Designing a minibinder against an archaeal TfoX N-terminal domain-containing protein

Target sequence: MILDQRAISLADLGLAVDILSDVKAKKMFGANAFAHQNKVFCMVAKTGEMVFKFDVQEVYDRMVTDFEAKPWSPTKRSFGNWLELPKTYCDDQDIILEWAALAHGSI

Starting binder, 80 residues: SIIDDLDEAELAFLEFLKENGMVKKVSDDMSDDEKAAILEKAAKEDEGRLRELFEEFLKEKNLSPYIKEIMEPFFEIMMQ

The two are predicted to dock like this:
């Protein structure tokens, strides 16, 4: 059996963002992302990682501390305030929703 | 809108690739999947050249700082 982790993550993230207000989907460069108030706040990487942008530093730091989250670093450099949801939480819809709601609310 | 601005920037990048010989056809009515397939093919053919052209594109085009900030993570996701 072959699993498409990107498709699974996109479905799970899509369910989470579907209950948030004024979210628009955008696909660019083959990546699936969601935007609120003209700012992208989360996306699914090609290999299935869910990544979230936390522009409020206190929220960013809390996610790092509480979830042992790491800066998203696809080329060994981090990008702005993007954190990757650790794989241990990627099957927990309540945590996916918490991350999505906090990133959405940080806009 | 940011969605419109990102659409314009993506198309401009594809046109830049066409001008530099990495892509054969570009039209403004391509779907998101068609654009992704073109870029995926370009990355398979010459990842290093695609990356060089992306860096040149960001330097040469008058894109807003926010558009540049967002395009970089999207590009890196594509290159994974």
């Amino acid at each position: 059996m072959i699993l498409d982790q990107r498709a699974i993550s996109l479905a799970d993230l899509g369910l989470a963002v579907d209950i948030l207000s004024d979210v628009k989907a955008k696909k660019m460069f083959g990546a699936n992302a969601f935007a609120h108030q003209n700012k992208v706040f989360c996306m699914v990487a090609k290999t299935g990682e869910m990544v979230f942008k936390f522009d409020v530093q206190e929220v960013y730091d809390r996610m790092v501390t509480d979830f042992e989250a790491k800066p998203w670093s696809p080329t060994k450099r981090s990008f702005g305030n993007w954190l990757e949801l650790p794989k241990t939480y990627c099957d927990d819809q309540d945590i996916i929703l918490e991350w999505a709601a906090l990133a959405h609310g940080s806009i | 809108s940011i969605i419109d601005d990102l659409d314009e920037a993506e198309l401009a990048f594809l046109e830049f690739l066409k001008e530099n010989g990495m892509v054969k056809k570009v039209s403004d009515d391509m779907s998101d999947d068609e654009k992704a397939a073109i870029l995926e093919k370009a990355a398979k053919e010459d990842e290093g050249r695609l990356r060089e052209l992306f860096e040149e594109f960001l330097k040469e085009k008058n894109l807003s700082p926010y558009i540049k900030e967002i395009m970089e993570p999207f590009f890196e996701i594509m290159m994974q």

The site lay across the target's strands and neighboring loops. It had a hydrophobic center formed by Met28, Phe29, Ala31, Ala33, Val40 and Met43, with lysines 26, 27, 39, 46 and 53 around it and Trp72, Pro74, Thr75, Arg77 and Phe79 to one side. The binder's fourth helix made most of the contacts, and side chains from all four helices gathered around the target's Phe29. All structures and binding outcomes here were computed, and none was measured.

The first mutant was E72Y, in the binder's fourth helix, where Glu72 rested against the target's Phe79. The change was computed to be favorable, and this became the running best. Tyr72 kept Phe79 and also reached the target's Arg77, which may explain the gain, since an aromatic ring can lie against both. Elsewhere, the binder's Met71 picked up the target's Met28, while its N-terminal Ile2 and Ile3 lost their contacts.

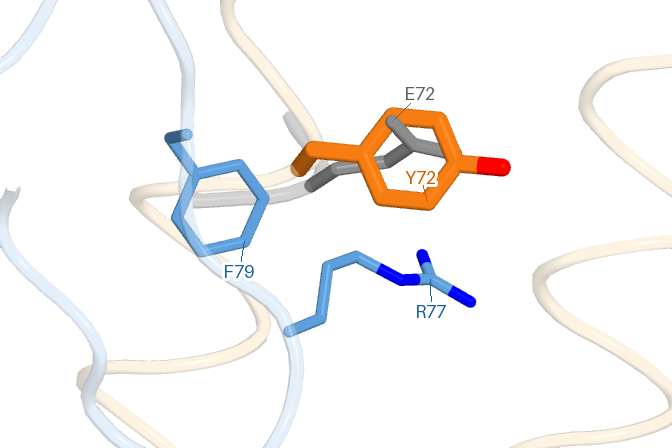
E72Y beside the target's Arg77 and Phe79, with the old side chain in gray, the new one in orange and target residues in blue. Each close-up shows one of several predicted models, with close polar atoms joined by dashes; the description keeps to bonds found in a majority of the models.

One turn along that helix, E76K replaced a glutamate that touched the target's Pro74 and Phe79. It was computed to be unfavorable and was dropped. Lys76 kept Pro74 and met Thr75 but left Phe79. Lysine may have fitted this loop poorly, though the contacts alone did not establish why.

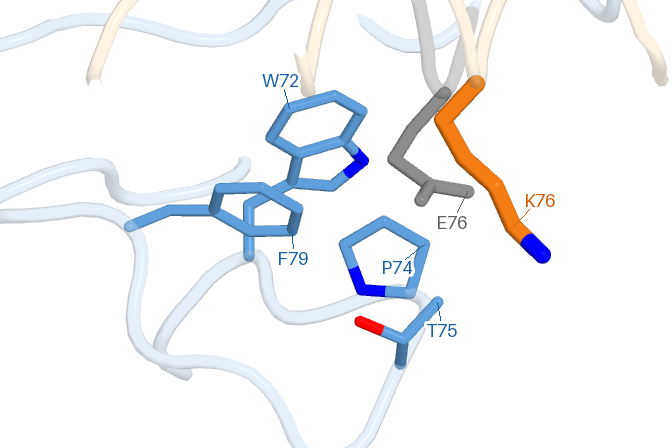
E76K with the target's Trp72, Pro74, Thr75 and Phe79.

In the first helix, Leu6 lay against the target's Lys26 and Met28. L6P came out unfavorable in the calculation, with Pro6 only grazing the target's Met28 and Asn38. Proline lacks leucine's reach and has no backbone NH for helical hydrogen bonding, so both lost packing and a disturbed helix were plausible causes.

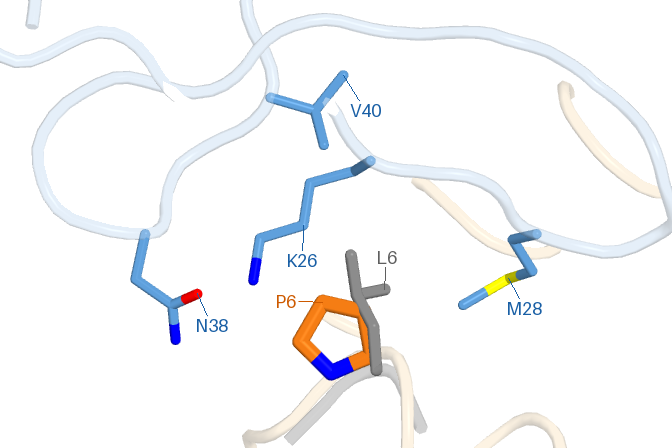
L6P with the target's Lys26, Met28, Asn38 and Val40.

D7S shortened the neighboring aspartate, which in the running best just brushed the target's Lys27. The computed effect was neutral, so Asp7 stayed. Ser7 made a hydrogen bond to the target's Lys26, and the binder's Ile2 and Ile3 found the target's Asn38 and Lys24, respectively. These peripheral contacts apparently added little.

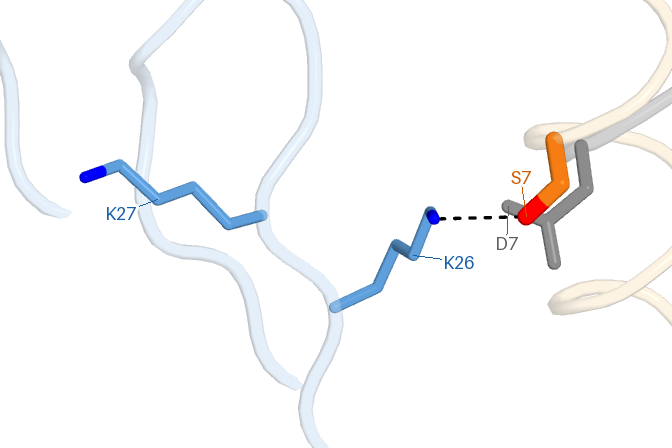
D7S with the target's Lys26 and Lys27.

F13A removed a ring in the first helix that helped enclose the target's Phe29. This was computed to be unfavorable. Ala13 still touched Phe29, but a methyl group presumably covered much less of it, and the binder's Phe74 lost its contact with the target's Val40. A contact can survive a change and still bury less surface.

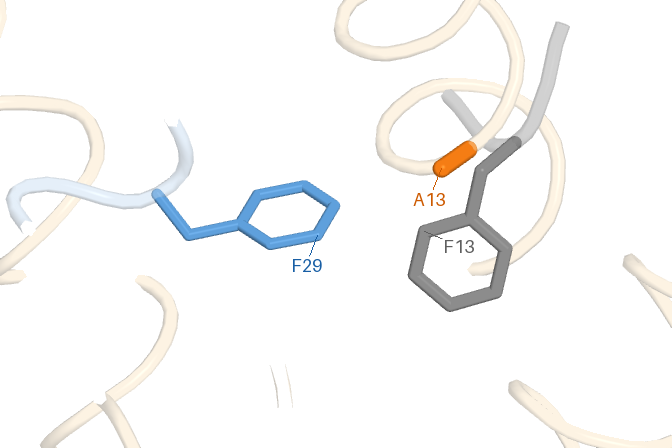
F13A with the target's Phe29.

E76R returned to the glutamate lying against the target's Pro74 and Phe79. The mutant was computed to be neutral and was not kept. Arg76 ran along the target's Trp72, Ser73 and Pro74, while the binder's Glu69 picked up Phe79. Those contacts may have made up for what was lost, and positive charge alone seemed unable to explain the lysine result.

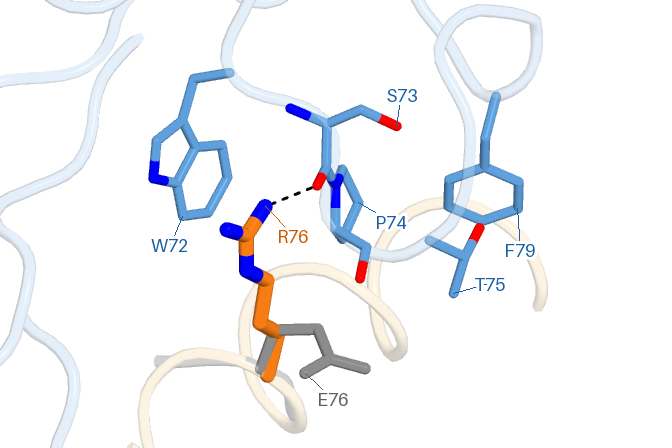
E76R with the target's Trp72, Ser73, Pro74, Thr75 and Phe79.

Phe75, in the fourth helix, was another binder ring touching the target's Phe29. F75W was computed to be strongly unfavorable. The complex could not be modelled with confidence, so there were no reliable new contacts to read. The larger indole may have crowded the cluster around Phe29 or upset the binder's own core.

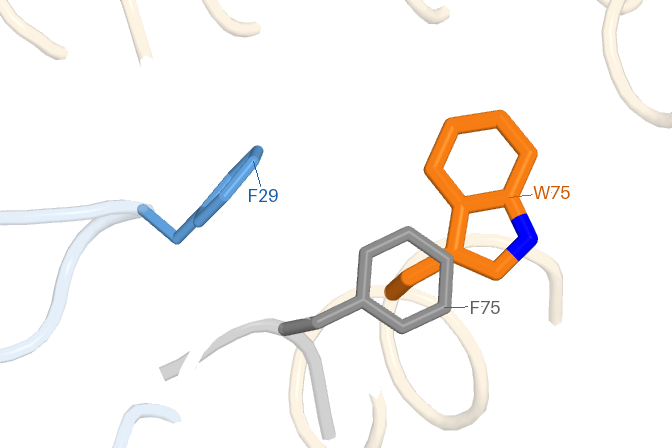
F75W with the target's Phe29.

In the second helix, D32Q took the charge off an aspartate resting against the target's Lys27. The calculation gave a neutral result, and Asp32 was retained. Gln32 touched the same lysine, suggesting that this contact did not depend on a negative charge.

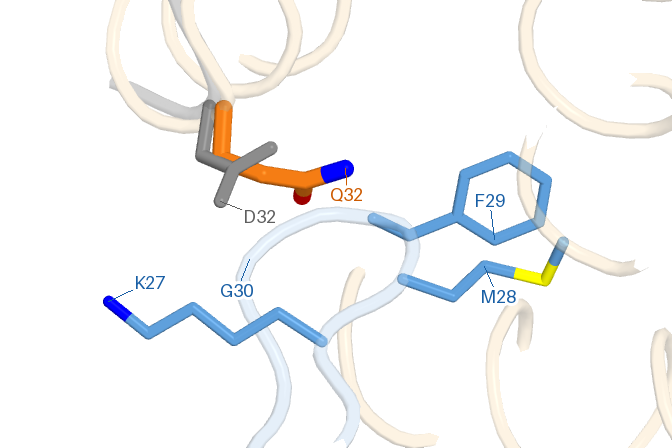
D32Q with the target's Lys27, Met28, Phe29 and Gly30.

Next door, D33E lengthened an aspartate that made only glancing contact with the target's Lys27. It was computed to be neutral, leaving the running best as it was. Glu33 came no more firmly into contact, so the extra methylene apparently bought nothing at this edge.

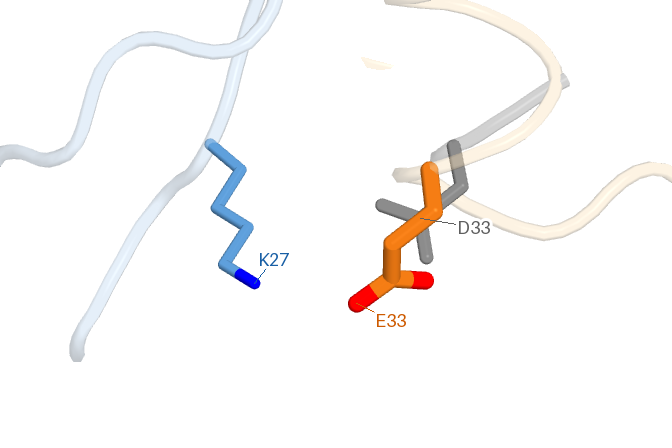
D33E with the target's Lys27.

F74H altered the binder residue at the center of the site, where Phe74 touched the target's Met28, Phe29, Ala31, Ala33, Val40 and Met43. The computed outcome was unfavorable. His74 lost Ala33 and Val40. A smaller ring probably filled the hollow less well, and its nitrogens would have found few hydrogen-bonding partners among those side chains.

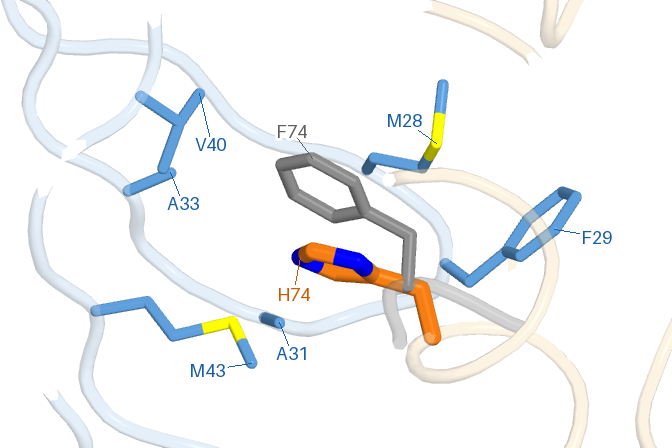
F74H with the target's Met28, Phe29, Ala31, Ala33, Val40 and Met43.

Back in the first helix, Ala9 sat just within reach of the target's Met28. A9Q was computed to be unfavorable, so alanine stayed. Gln9 made the same marginal contact, and nothing in the interface contacts accounted for the decline.

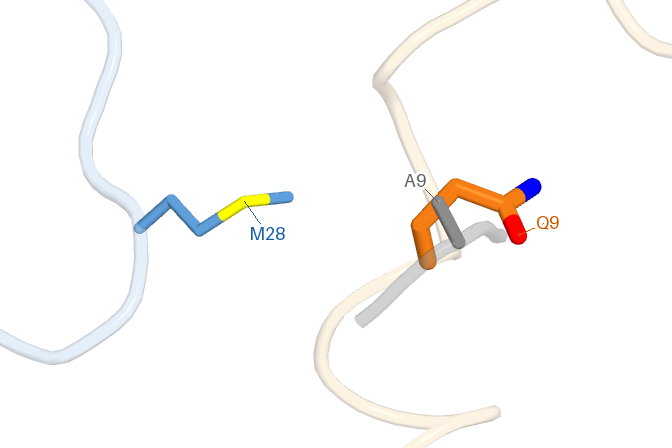
A9Q with the target's Met28.

I77N put an amide in place of an isoleucine that lay against the target's Ala31, Met43, Ala45 and Trp72, near the end of the fourth helix. It was computed to be strongly favorable and joined Tyr72 in the running best. Asn77 gave up Ala31, kept the other three and reached the target's Lys46, hydrogen bonding to its backbone.

The likely reason was that this position bordered a backbone group that isoleucine's side chain could not satisfy. The rest of the helix also seemed to settle differently: the binder's Glu69 and Glu76 gained hydrogen bonds to the target's Asn81 and Thr75, respectively, and its Ile70 reached Lys53, although its Pro73 left Trp72. The gain could therefore be assigned to the change, but not to one bond.

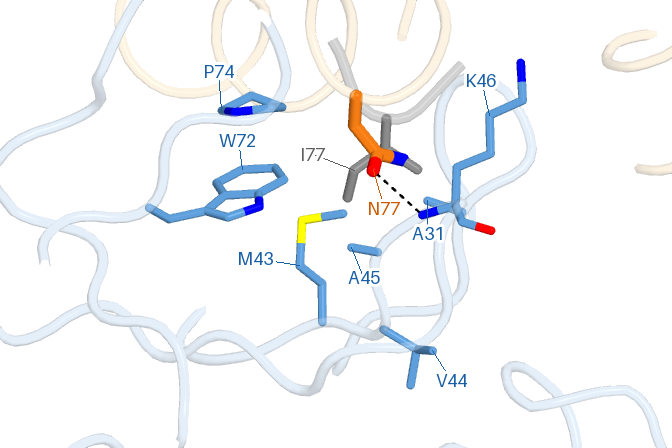
I77N with the target's Ala31, Met43, Val44, Ala45, Lys46, Trp72 and Pro74.

With Asn77 in place, Y72E restored the original glutamate where tyrosine lay against the target's Arg77 and Phe79. The reversion was computed to be neutral, and Tyr72 was kept. Glu72 now formed a salt bridge with Arg77, and the binder's Phe74 gained the target's Trp82. Engaging Arg77, by either a ring or a charge, may have been what counted. Tyrosine's earlier advantage depended on the surrounding design.

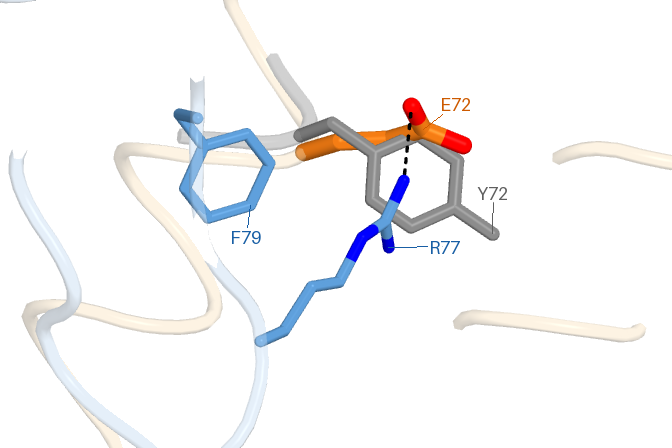
Y72E with the target's Arg77 and Phe79.

R49K changed an arginine in the third helix that had no consistent contact with the target. Its computed effect was neutral, and it was not carried forward. Lys49 also stayed clear of the target, as one would expect for a conservative swap away from the interface.

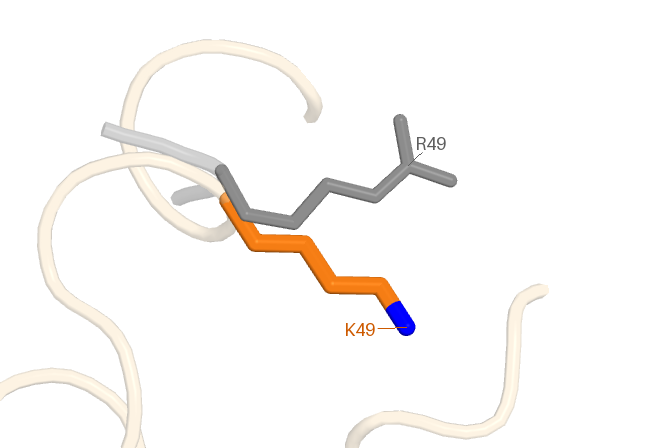
R49K, with no target residue close enough to be drawn.

F74Y added a hydroxyl to the central ring, which now touched the target's Met28, Ala31, Ala33, Val40 and Met43. This was computed to be strongly unfavorable. Tyr74 kept all those neighbors and added Phe29, while the binder's Pro73 lost the target's Trp82. The extra contact was no guide to the outcome, probably because burying a hydroxyl in a nonpolar hollow costs its hydrogen bonds to water.

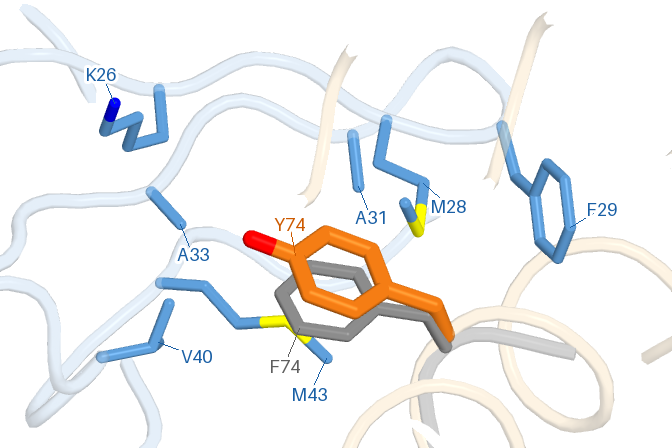
F74Y with the target's Lys26, Met28, Phe29, Ala31, Ala33, Val40 and Met43.

F74H was then tried with Asn77 present, replacing the same ring among the target's Met28, Ala31, Ala33, Val40 and Met43. The calculation found it strongly unfavorable, and Phe74 stayed. His74 touched only Met28, Phe29 and Met43, losing both alanines and the valine. Taken with the tyrosine result, this suggested that the hollow needed a ring both large enough to fill it and wholly nonpolar.

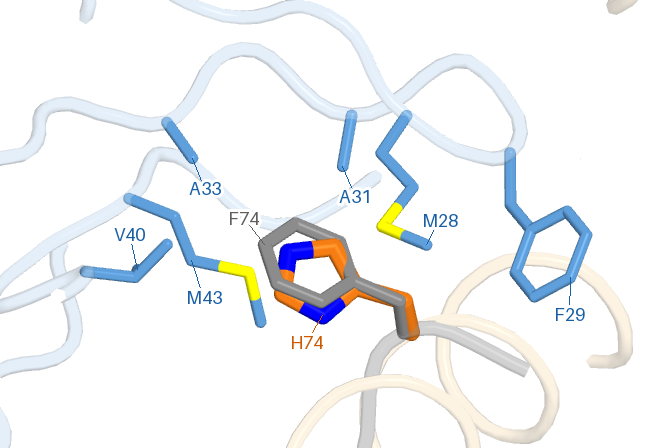
F74H in the Asn77 background, with the target's Met28, Phe29, Ala31, Ala33, Val40 and Met43.

E76I replaced a glutamate that by now hydrogen bonded to the target's Thr75 and lay against Phe79. It was computed to be neutral and was not adopted. Ile76 kept only Phe79. The binder's Pro73 lost the target's Trp82, while its Ile2 and Ile3 met Asn38 and Lys24. The hydrogen bond to Thr75 thus appeared dispensable, or was offset by other contacts.

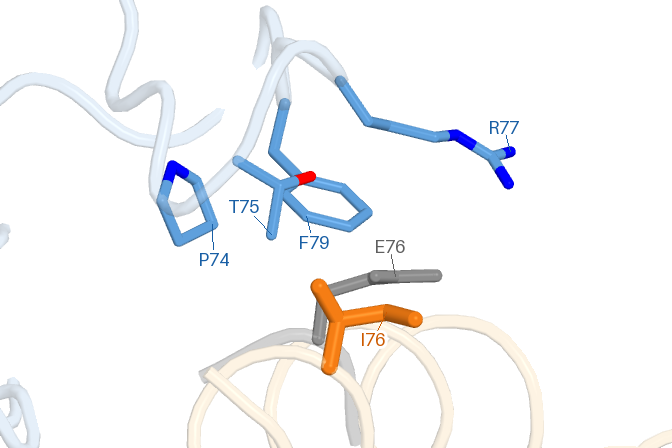
E76I with the target's Pro74, Thr75, Arg77 and Phe79.

The best design overall was E72Y/I77N. It had a confidently modelled interface and was computed to be far more favorable than the start.

Final sequence: SIIDDLDEAELAFLEFLKENGMVKKVSDDMSDDEKAAILEKAAKEDEGRLRELFEEFLKEKNLSPYIKEIMYPFFENMMQ

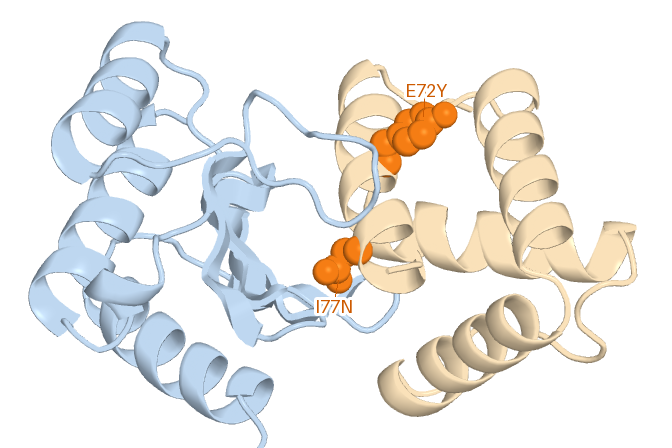
The final complex, with the target in pale blue, the binder in pale orange and the side chains that differ from the start as orange spheres.

For this target, the predictions favor a hydrophobic center with a well-placed polar group at its border. Binder position 74 should be phenylalanine, filling the hollow lined by the target's Met28, Ala31, Ala33, Val40 and Met43. Phenylalanines at 13 and 75 should help enclose the target's Phe29, and leucine at 6 should cover its Met28. Asparagine at 77, reaching the backbone of the target's Lys46, gave the largest predicted gain. Position 72 appears best used to engage the target's Arg77, with tyrosine or, once Asn77 is present, glutamate.

The predictions were indifferent to the changes tried at binder positions 7, 32, 33 and 49, and accepted arginine or isoleucine at 76. They argue against histidine or tyrosine at 74, tryptophan at 75, alanine at 13 and proline at 6, and, for less clear reasons, against lysine at 76 and glutamine at 9.